The target is Metalloprotease TldD/E N-terminal domain-containing protein.

Target sequence: MRESPVSAARTAIGDHLRSLVYFTANGHDQIYLRSDLERGADVDRSAENERLGFPSMAAYGDSELGDYRFTVRAFSRGYVVRVIAGDRGAFATTDEMPISEFEEVATAIEKVLEEAR

Starting nanobody, numbered sequentially along the chain: EVQLLESGGGEVQPGGSLRLSCAASGFTISSSLMSWYRQAPGKQREWVSYINAPGSTDYAESVKGRFTISRDNAKNTLYLQMSSLRAEDTAVYYCAKSKFGFFISRGLDDYNVWGQGTLVTVKP

The predicted pose of the binder on its target:
């Protein structure tokens, strides 16, 4: 039996994780929502905004900084951590957490994308 | 009420073909991640194929090249075209619906509505 990629990401990211959203150019699914939270209209708007990353990734081709890894957006009460891999993407929303942990969050999201193939 | 009803199973000779159908009601099949699973006697239920809302498909290695998943959105029906059938394809075949549409999963826990199954027997 294979552990769900969502379950693995919850274990890796921990209690700061609020939600996970999987998206493509054409749509999205909220694949995790922490049990104390309520689904809101913000998910659709957030997914629409994060899909803009597909064309902007093309704009960064051949960057002197190397390959794209992940995007973080900071808000007063939490963060968005987004990864895009080819034609697929996912983002986590988190509570306030140390900036030093964002690379680990991004790695967990990358694993979700790799296993959803 | 969300329901799935499989049909099209039966007996077939090795090398033969069958088309399974899964009639869906209570939801729009083209908005969901859908899968076929199968369960041989004494074995665990195993994933066979999926199709998600945008139409991306994949297959278990054991059936790749022989089975084709498809859907008819006007009839709200999922299909599994099986060709070059072998004795090891004998199983009860199940249609399954996920709560997801765009996400892709082969995990049993991500499928929350199941049909009762249709038996496919490939004679030895």
């Amino acid at each position: 039996m294979r552990e769900s990629p969502v379950s693995a990401a919850r274990t890796a990211i921990g209690d700061h994780l609020r939600s996970l959203v999987y998206f493509t150019a054409n749509g999205h699914d909220q694949i995790y929502l922490r049990s104390d939270l309520e689904r809101g209209a913000d998910v659709d708007r957030s997914a629409e905004n994060e899909r803009l990353g597909f064309p902007s990734m093309a704009a960064y081709g051949d960057s002197e900084l190397g390959d794209y890894r992940f995007t973080v957006r900071a808000f007063s009460r939490g963060y968005v951590v987004r990864v895009i891999a080819g034609d697929r993407g996912a983002f986590a929303t988190t509570d306030e957490m140390p900036i030093s942990e964002f690379e680990e969050v991004a790695t967990a999201i990358e694993k979700v994308l790799e296993e959803a193939r | 009420e969300v329901q799935l009803l499989e049909s099209g199973g039966g007996e077939v000779q090795p090398g033969g073909s069958l088309r399974l159908s899964c009639a869906a009601s209570g939801f729009t099949i083209s908005s969901s991640l859908m899968s076929w699973y199968r369960q041989a006697p004494g074995k665990q239920r195993e994933w066979v194929s999926y199709i998600n809302a945008p139409g991306s498909t994949d297959y278990a290695e054991s059936v790749k090249g022989r089975f084709t998943i498809s859907r008819d959105n006007a009839k709200n029906t999922l299909y599994l075209q099986m060709s070059s059938l072998r004795a090891e394809d004998t199983a009860v075949y199940y249609c399954a619906k996920s709560k997801f549409g765009f996400f892709i999963s082969r995990g049993l826990d991500d499928y929350n509505v199941w049909g009762q199954g249709t038996l496919v027997t490939v004679k030895p």

Every structure and outcome here is a computed prediction, and none has been measured.

## Design 1: p.Phe103Leu

The binder's Phe103, in CDR3, lies against target Val6, Tyr22, Asp29, Ile31, Val112 and Ala116, with a backbone hydrogen bond to Asp29. Going by the prediction, p.Phe103Leu probably impairs binding, so the starting sequence remains the parent. The variant cannot be placed reliably on the target. Leucine keeps the hydrophobic character but may lack the broad, flat surface this patch needs.

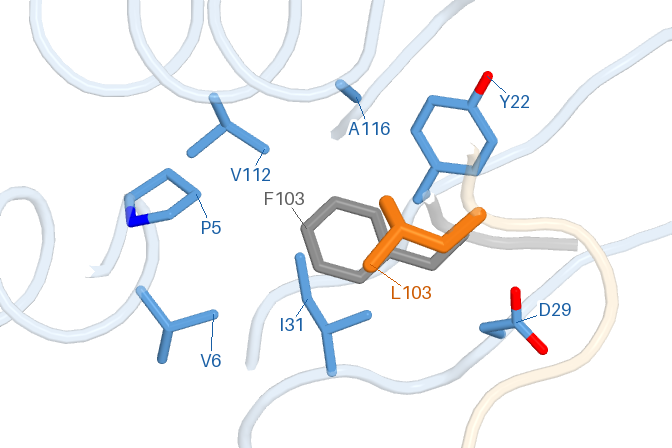
The p.Phe103Leu site, with the old side chain gray, the new one orange and target residues including Tyr22, Ile31 and Val112 blue. These views use one predicted model apiece and draw its polar contacts as dashes; only those that persist from model to model count as bonds in the text.

## Design 2: p.Ile104Phe + p.Ser105Asp

Further along CDR3, Ile104 touches target Ala116 and Arg117, while Ser105 has no consistent partner. The double mutation is predicted to benefit binding and becomes the parent. Phe104 keeps only the Arg117 contact, and Asp105 forms a salt bridge with target Arg2 while resting against Pro5. The charge pair is a plausible reason, but this comparison cannot separate the two mutations.

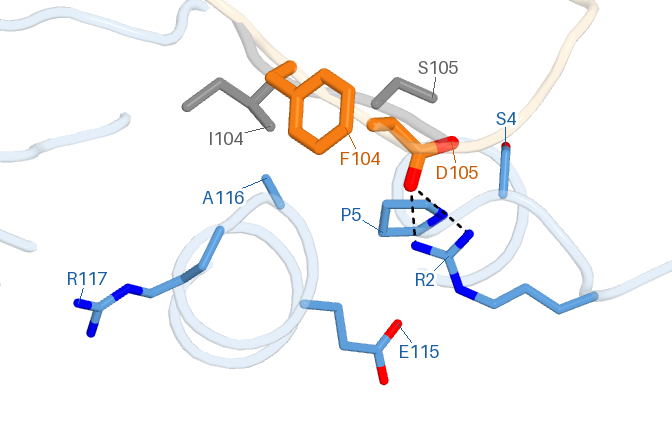
Mutations p.Ile104Phe + p.Ser105Asp with target Arg2, Pro5, Ala116 and Arg117.

## Design 3: p.Phe102Arg + p.Asp105Tyr

CDR3's Phe102 covers target Tyr22 and the stretch from Asn26 to Asp29, with a backbone hydrogen bond to Asp29. Binder Asp105 contacts target Arg2 and Pro5. There is reason to expect much weaker binding from this pair, and the parent stays. No dependable binding mode emerges. Losing the ring at 102, the negative charge at 105 or both could be responsible.

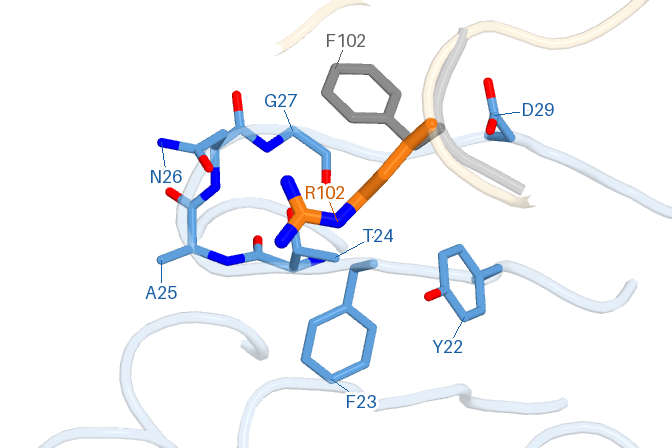
The p.Phe102Arg mutation overlaid on the parent's pose, beside target Tyr22, Asn26 and Asp29.

## Design 4: p.Phe102Asn

Here only binder Phe102 changes, removing the ring beside target Tyr22. In the model, p.Phe102Asn probably impairs binding severely. The arrangement of the complex is uncertain even with Asp105 retained, which suggests that a small polar amide cannot replace the ring's packing.

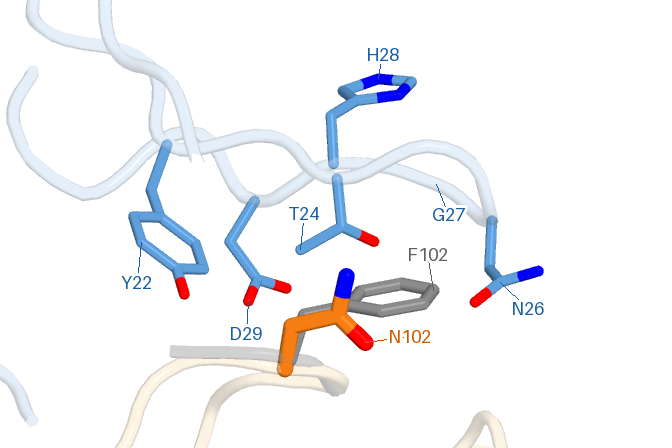
The p.Phe102Asn variant superimposed on the parent's pose, with target Tyr22, Gly27 and His28.

## Design 5: p.Phe100Ile

Phe100, also in CDR3, leans on Asp29 and Ile31 in a target strand. For predicted binding, p.Phe100Ile is very harmful. Its new contacts cannot be read with confidence. Isoleucine is shorter and branches close to the backbone, so it may fail to reach across the strand or may alter the loop's shape.

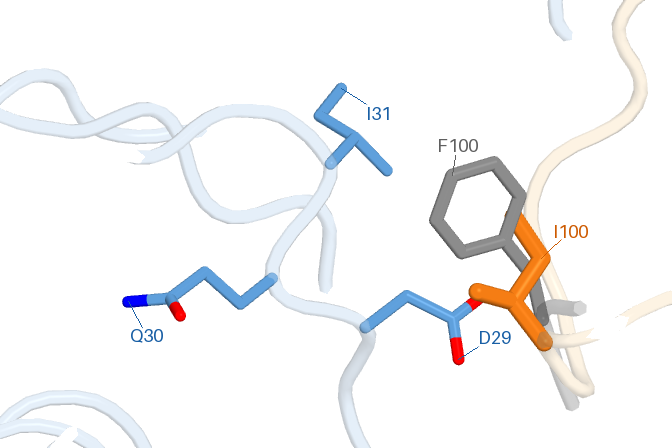
The p.Phe100Ile site next to target Asp29, Gln30 and Ile31.

## Design 6: p.Phe102His

This mutation puts a different ring where binder Phe102 meets target Tyr22 and Asn26 through Asp29. Expect p.Phe102His to make binding much weaker. The prediction offers no trustworthy placement. Histidine is smaller and more polar than phenylalanine, so aromatic character alone appears insufficient here.

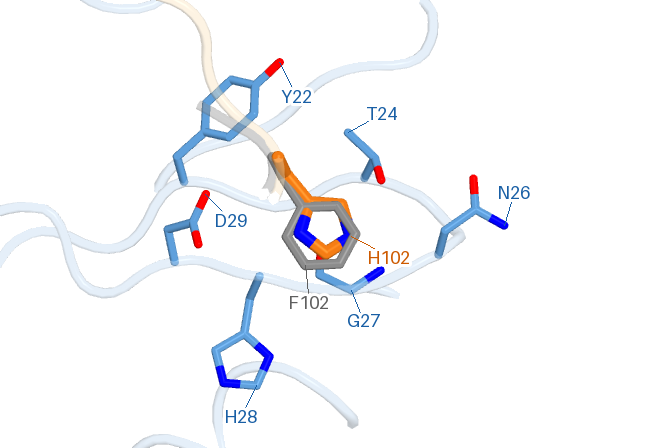
The p.Phe102His variant laid over the parent's pose, near target Tyr22, Asn26 and His28.

## Design 7: p.Phe103Tyr

A hydroxyl is added to binder Phe103, whose target neighbours include Val6, Tyr22, Ile31 and Val112. The prediction is that p.Phe103Tyr probably improves binding, and it is carried forward. Tyr103 retains the packing against target Tyr22, Asp29, Ile31 and Ala116 and the backbone hydrogen bond, but loses Val6 and Val112. No new hydrogen bond appears, so the contacts do not explain the gain.

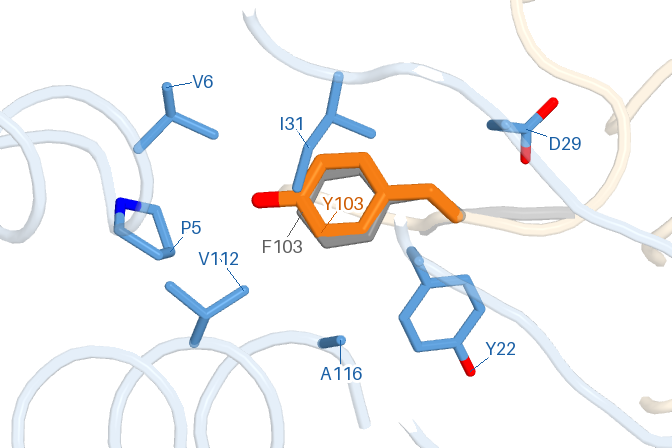
The p.Phe103Tyr mutation among target Val6, Tyr22, Ile31, Val112 and Ala116.

## Design 8: p.Phe102Lys

Lysine replaces the binder's Phe102 ring alongside target Tyr22 and Asp29. The computed effect on binding is very harmful, so the Tyr103 parent stands. The variant has no convincing docked position. A positive charge might seem to suit Asp29, but any attraction apparently fails to repay the lost hydrophobic surface.

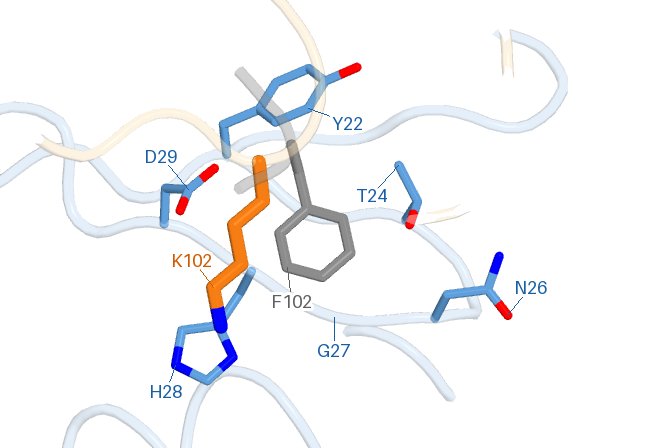
The p.Phe102Lys variant mapped onto the parent's pose, with target Tyr22, Gly27 and Asp29.

## Design 9: p.Phe102Gln

Glutamine offers a neutral side chain where binder Phe102 spans target Tyr22 and Asn26 through Asp29. There is reason to expect that p.Phe102Gln makes binding far weaker. Gln102 keeps the Tyr22 contact and the backbone bond to Asp29, and adds a hydrogen bond to target Thr24. However, the packing along Asn26 through Asp29 disappears, and binder Phe104 loses target Arg117. The added polar bond seems a poor trade for that coverage.

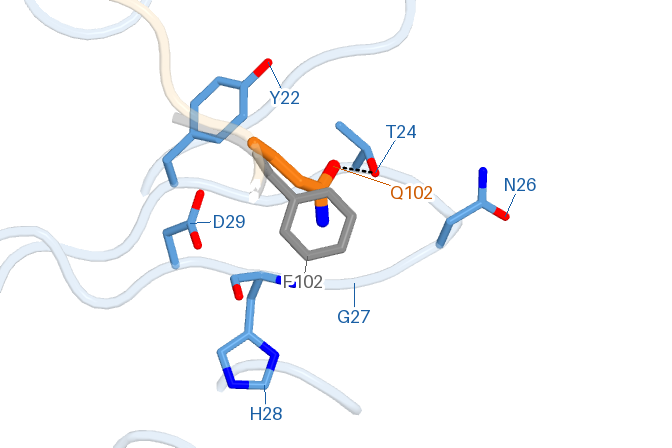
The p.Phe102Gln site with target Tyr22, Thr24 and Asp29.

## Design 10: p.Tyr103Arg + p.Arg106Ser

In the parent's CDR3, Tyr103 sits against target Tyr22, Asp29, Ile31 and Ala116, while Arg106 only grazes target Arg2. As modelled, the pair probably impairs binding greatly, and it is dropped. The resulting geometry is too uncertain to assign contacts. Putting a charge into the largely hydrophobic site at 103 is a likely problem, although neither mutation is tested alone.

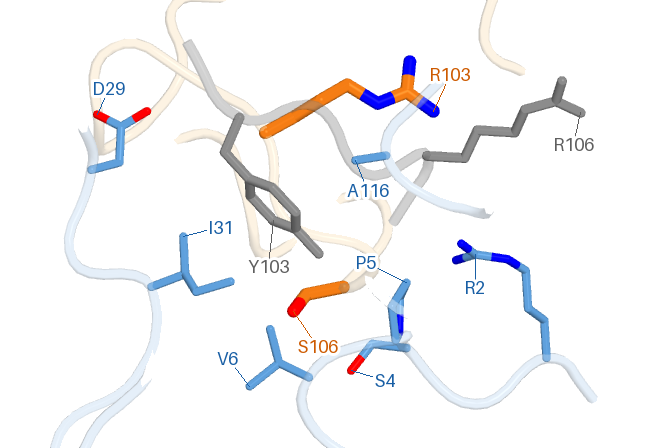
Mutations p.Tyr103Arg + p.Arg106Ser overlaid on the parent's pose, with target Arg2, Asp29 and Ile31.

## Design 11: p.Asp105Gln

Binder Asp105 pairs with target Arg2 and touches Pro5. For binding to the target, p.Asp105Gln is predicted to be harmful. Gln105 still reaches Pro5, but its neutral amide cannot form the salt bridge. That points to the charge as the useful feature of aspartate.

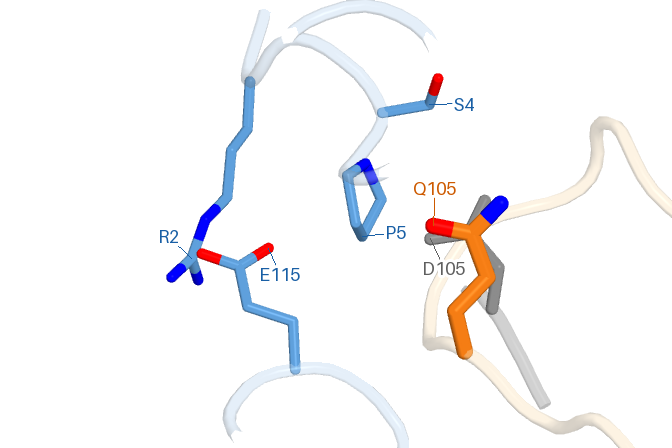
The p.Asp105Gln mutation beside target Arg2, Ser4 and Pro5.

## Design 12: p.Tyr103His

Histidine takes the place of binder Tyr103 against target Tyr22, Asp29, Ile31 and Ala116. The expectation is that p.Tyr103His makes binding much weaker. No well-defined complex is predicted. Together with the leucine result, this suggests that the site prefers a large, mostly hydrophobic ring, which phenylalanine and tyrosine both supply.

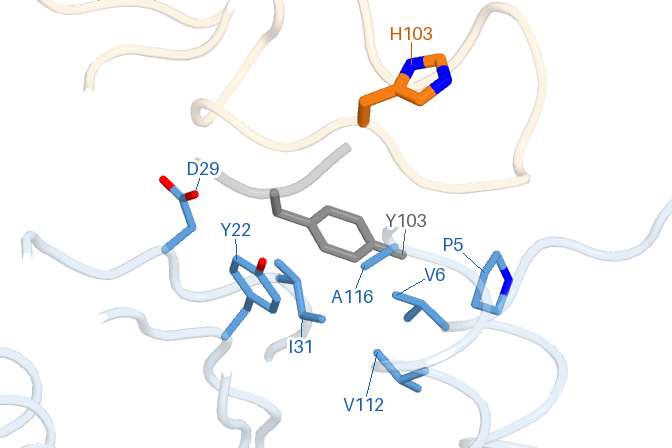
The p.Tyr103His variant superimposed on the parent's pose, amid target Tyr22, Ile31 and Ala116.

## Design 13: p.Asp105Thr

A small, branched alcohol replaces binder Asp105 next to target Arg2 and Pro5. By the computed comparison, p.Asp105Thr probably impairs binding, so aspartate stays. Thr105 preserves the Pro5 contact and gives up the salt bridge. Threonine and glutamine differ in shape yet share this loss, which strengthens the case for a negative charge.

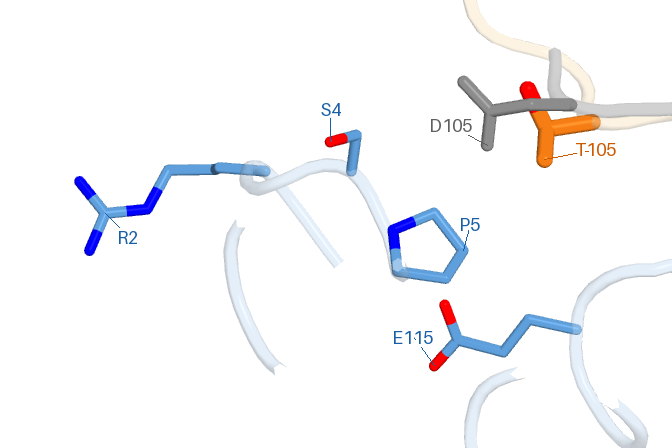
The p.Asp105Thr site with target Arg2, Pro5 and Glu115.

## Design 14: p.Pro54Glu

Over in CDR2, Pro54 rests against Asn26 in a target loop. For modelled binding, p.Pro54Glu is beneficial, and this design becomes the parent. Glu54 both packs against and hydrogen bonds to target Thr24 and Asn26. Its carboxylate can accept bonds that proline's side chain cannot, which likely explains the gain. Binder framework Lys64 also comes near target Arg117, a potentially repulsive pairing.

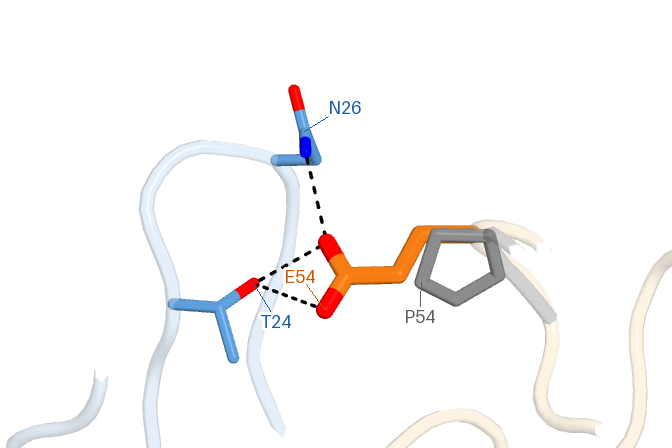
The p.Pro54Glu mutation facing target Thr24 and Asn26.

## Design 15: p.Tyr59Arg

Tyr59, also in CDR2, makes only glancing contact with target Arg117. There is reason to expect that p.Tyr59Arg makes binding neither appreciably stronger nor weaker, and the parent is kept. Arg59 has no persistent target contact, and binder Lys64 is no longer close to Arg117. The position may be peripheral, or small effects may cancel.

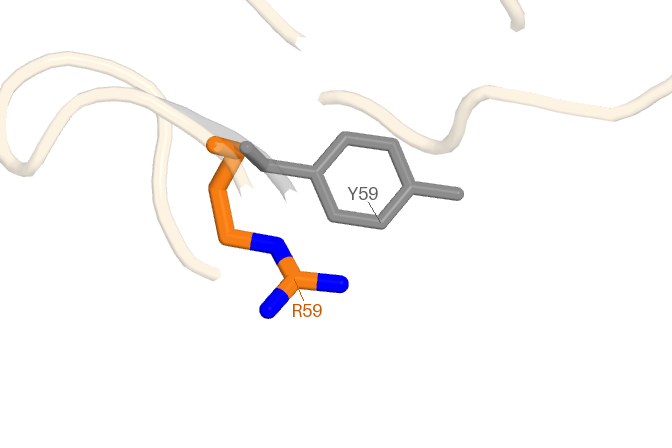
The p.Tyr59Arg site, with no target residue near enough to draw.

## The resulting design and the target's preferences

The best overall is design 14, which carries p.Pro54Glu + p.Phe103Tyr + p.Ile104Phe + p.Ser105Asp. It is predicted to bind far better than the starting nanobody, and its interface is modelled with confidence.

Final sequence: EVQLLESGGGEVQPGGSLRLSCAASGFTISSSLMSWYRQAPGKQREWVSYINAEGSTDYAESVKGRFTISRDNAKNTLYLQMSSLRAEDTAVYYCAKSKFGFYFDRGLDDYNVWGQGTLVTVKP

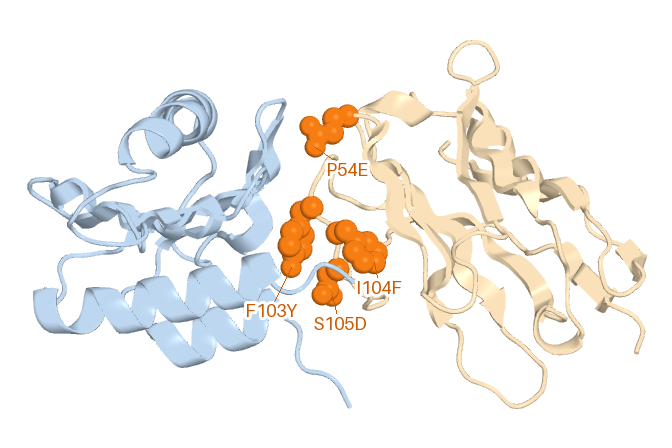
The whole final complex, with the target pale blue, the binder pale orange and side chains that differ from the start as orange spheres.

The predictions favor an aromatic CDR3 laid against the target strand containing Asp29 and Ile31, with backbone hydrogen bonds from binder Gly101, Phe102 and Tyr103 to Asp29. Phenylalanine is preferred to isoleucine at 100 and to every replacement tried at 102. At 103, tyrosine leads, followed by phenylalanine.

Around that core, they favor acidic side chains with specific partners: binder Asp105 for target Arg2, and binder Glu54 for target Thr24 and Asn26. Binder Phe104 and framework Trp47 lie against target Arg117, though their individual contributions are untested. Like charges remain close at binder Lys64 and target Arg117, and at binder Arg106 and target Arg2, with no demonstrated gain from relieving either.

On these predictions, avoid polar or positively charged replacements at binder position 102, leucine, histidine and probably arginine at 103, and loss of the negative charge at 105.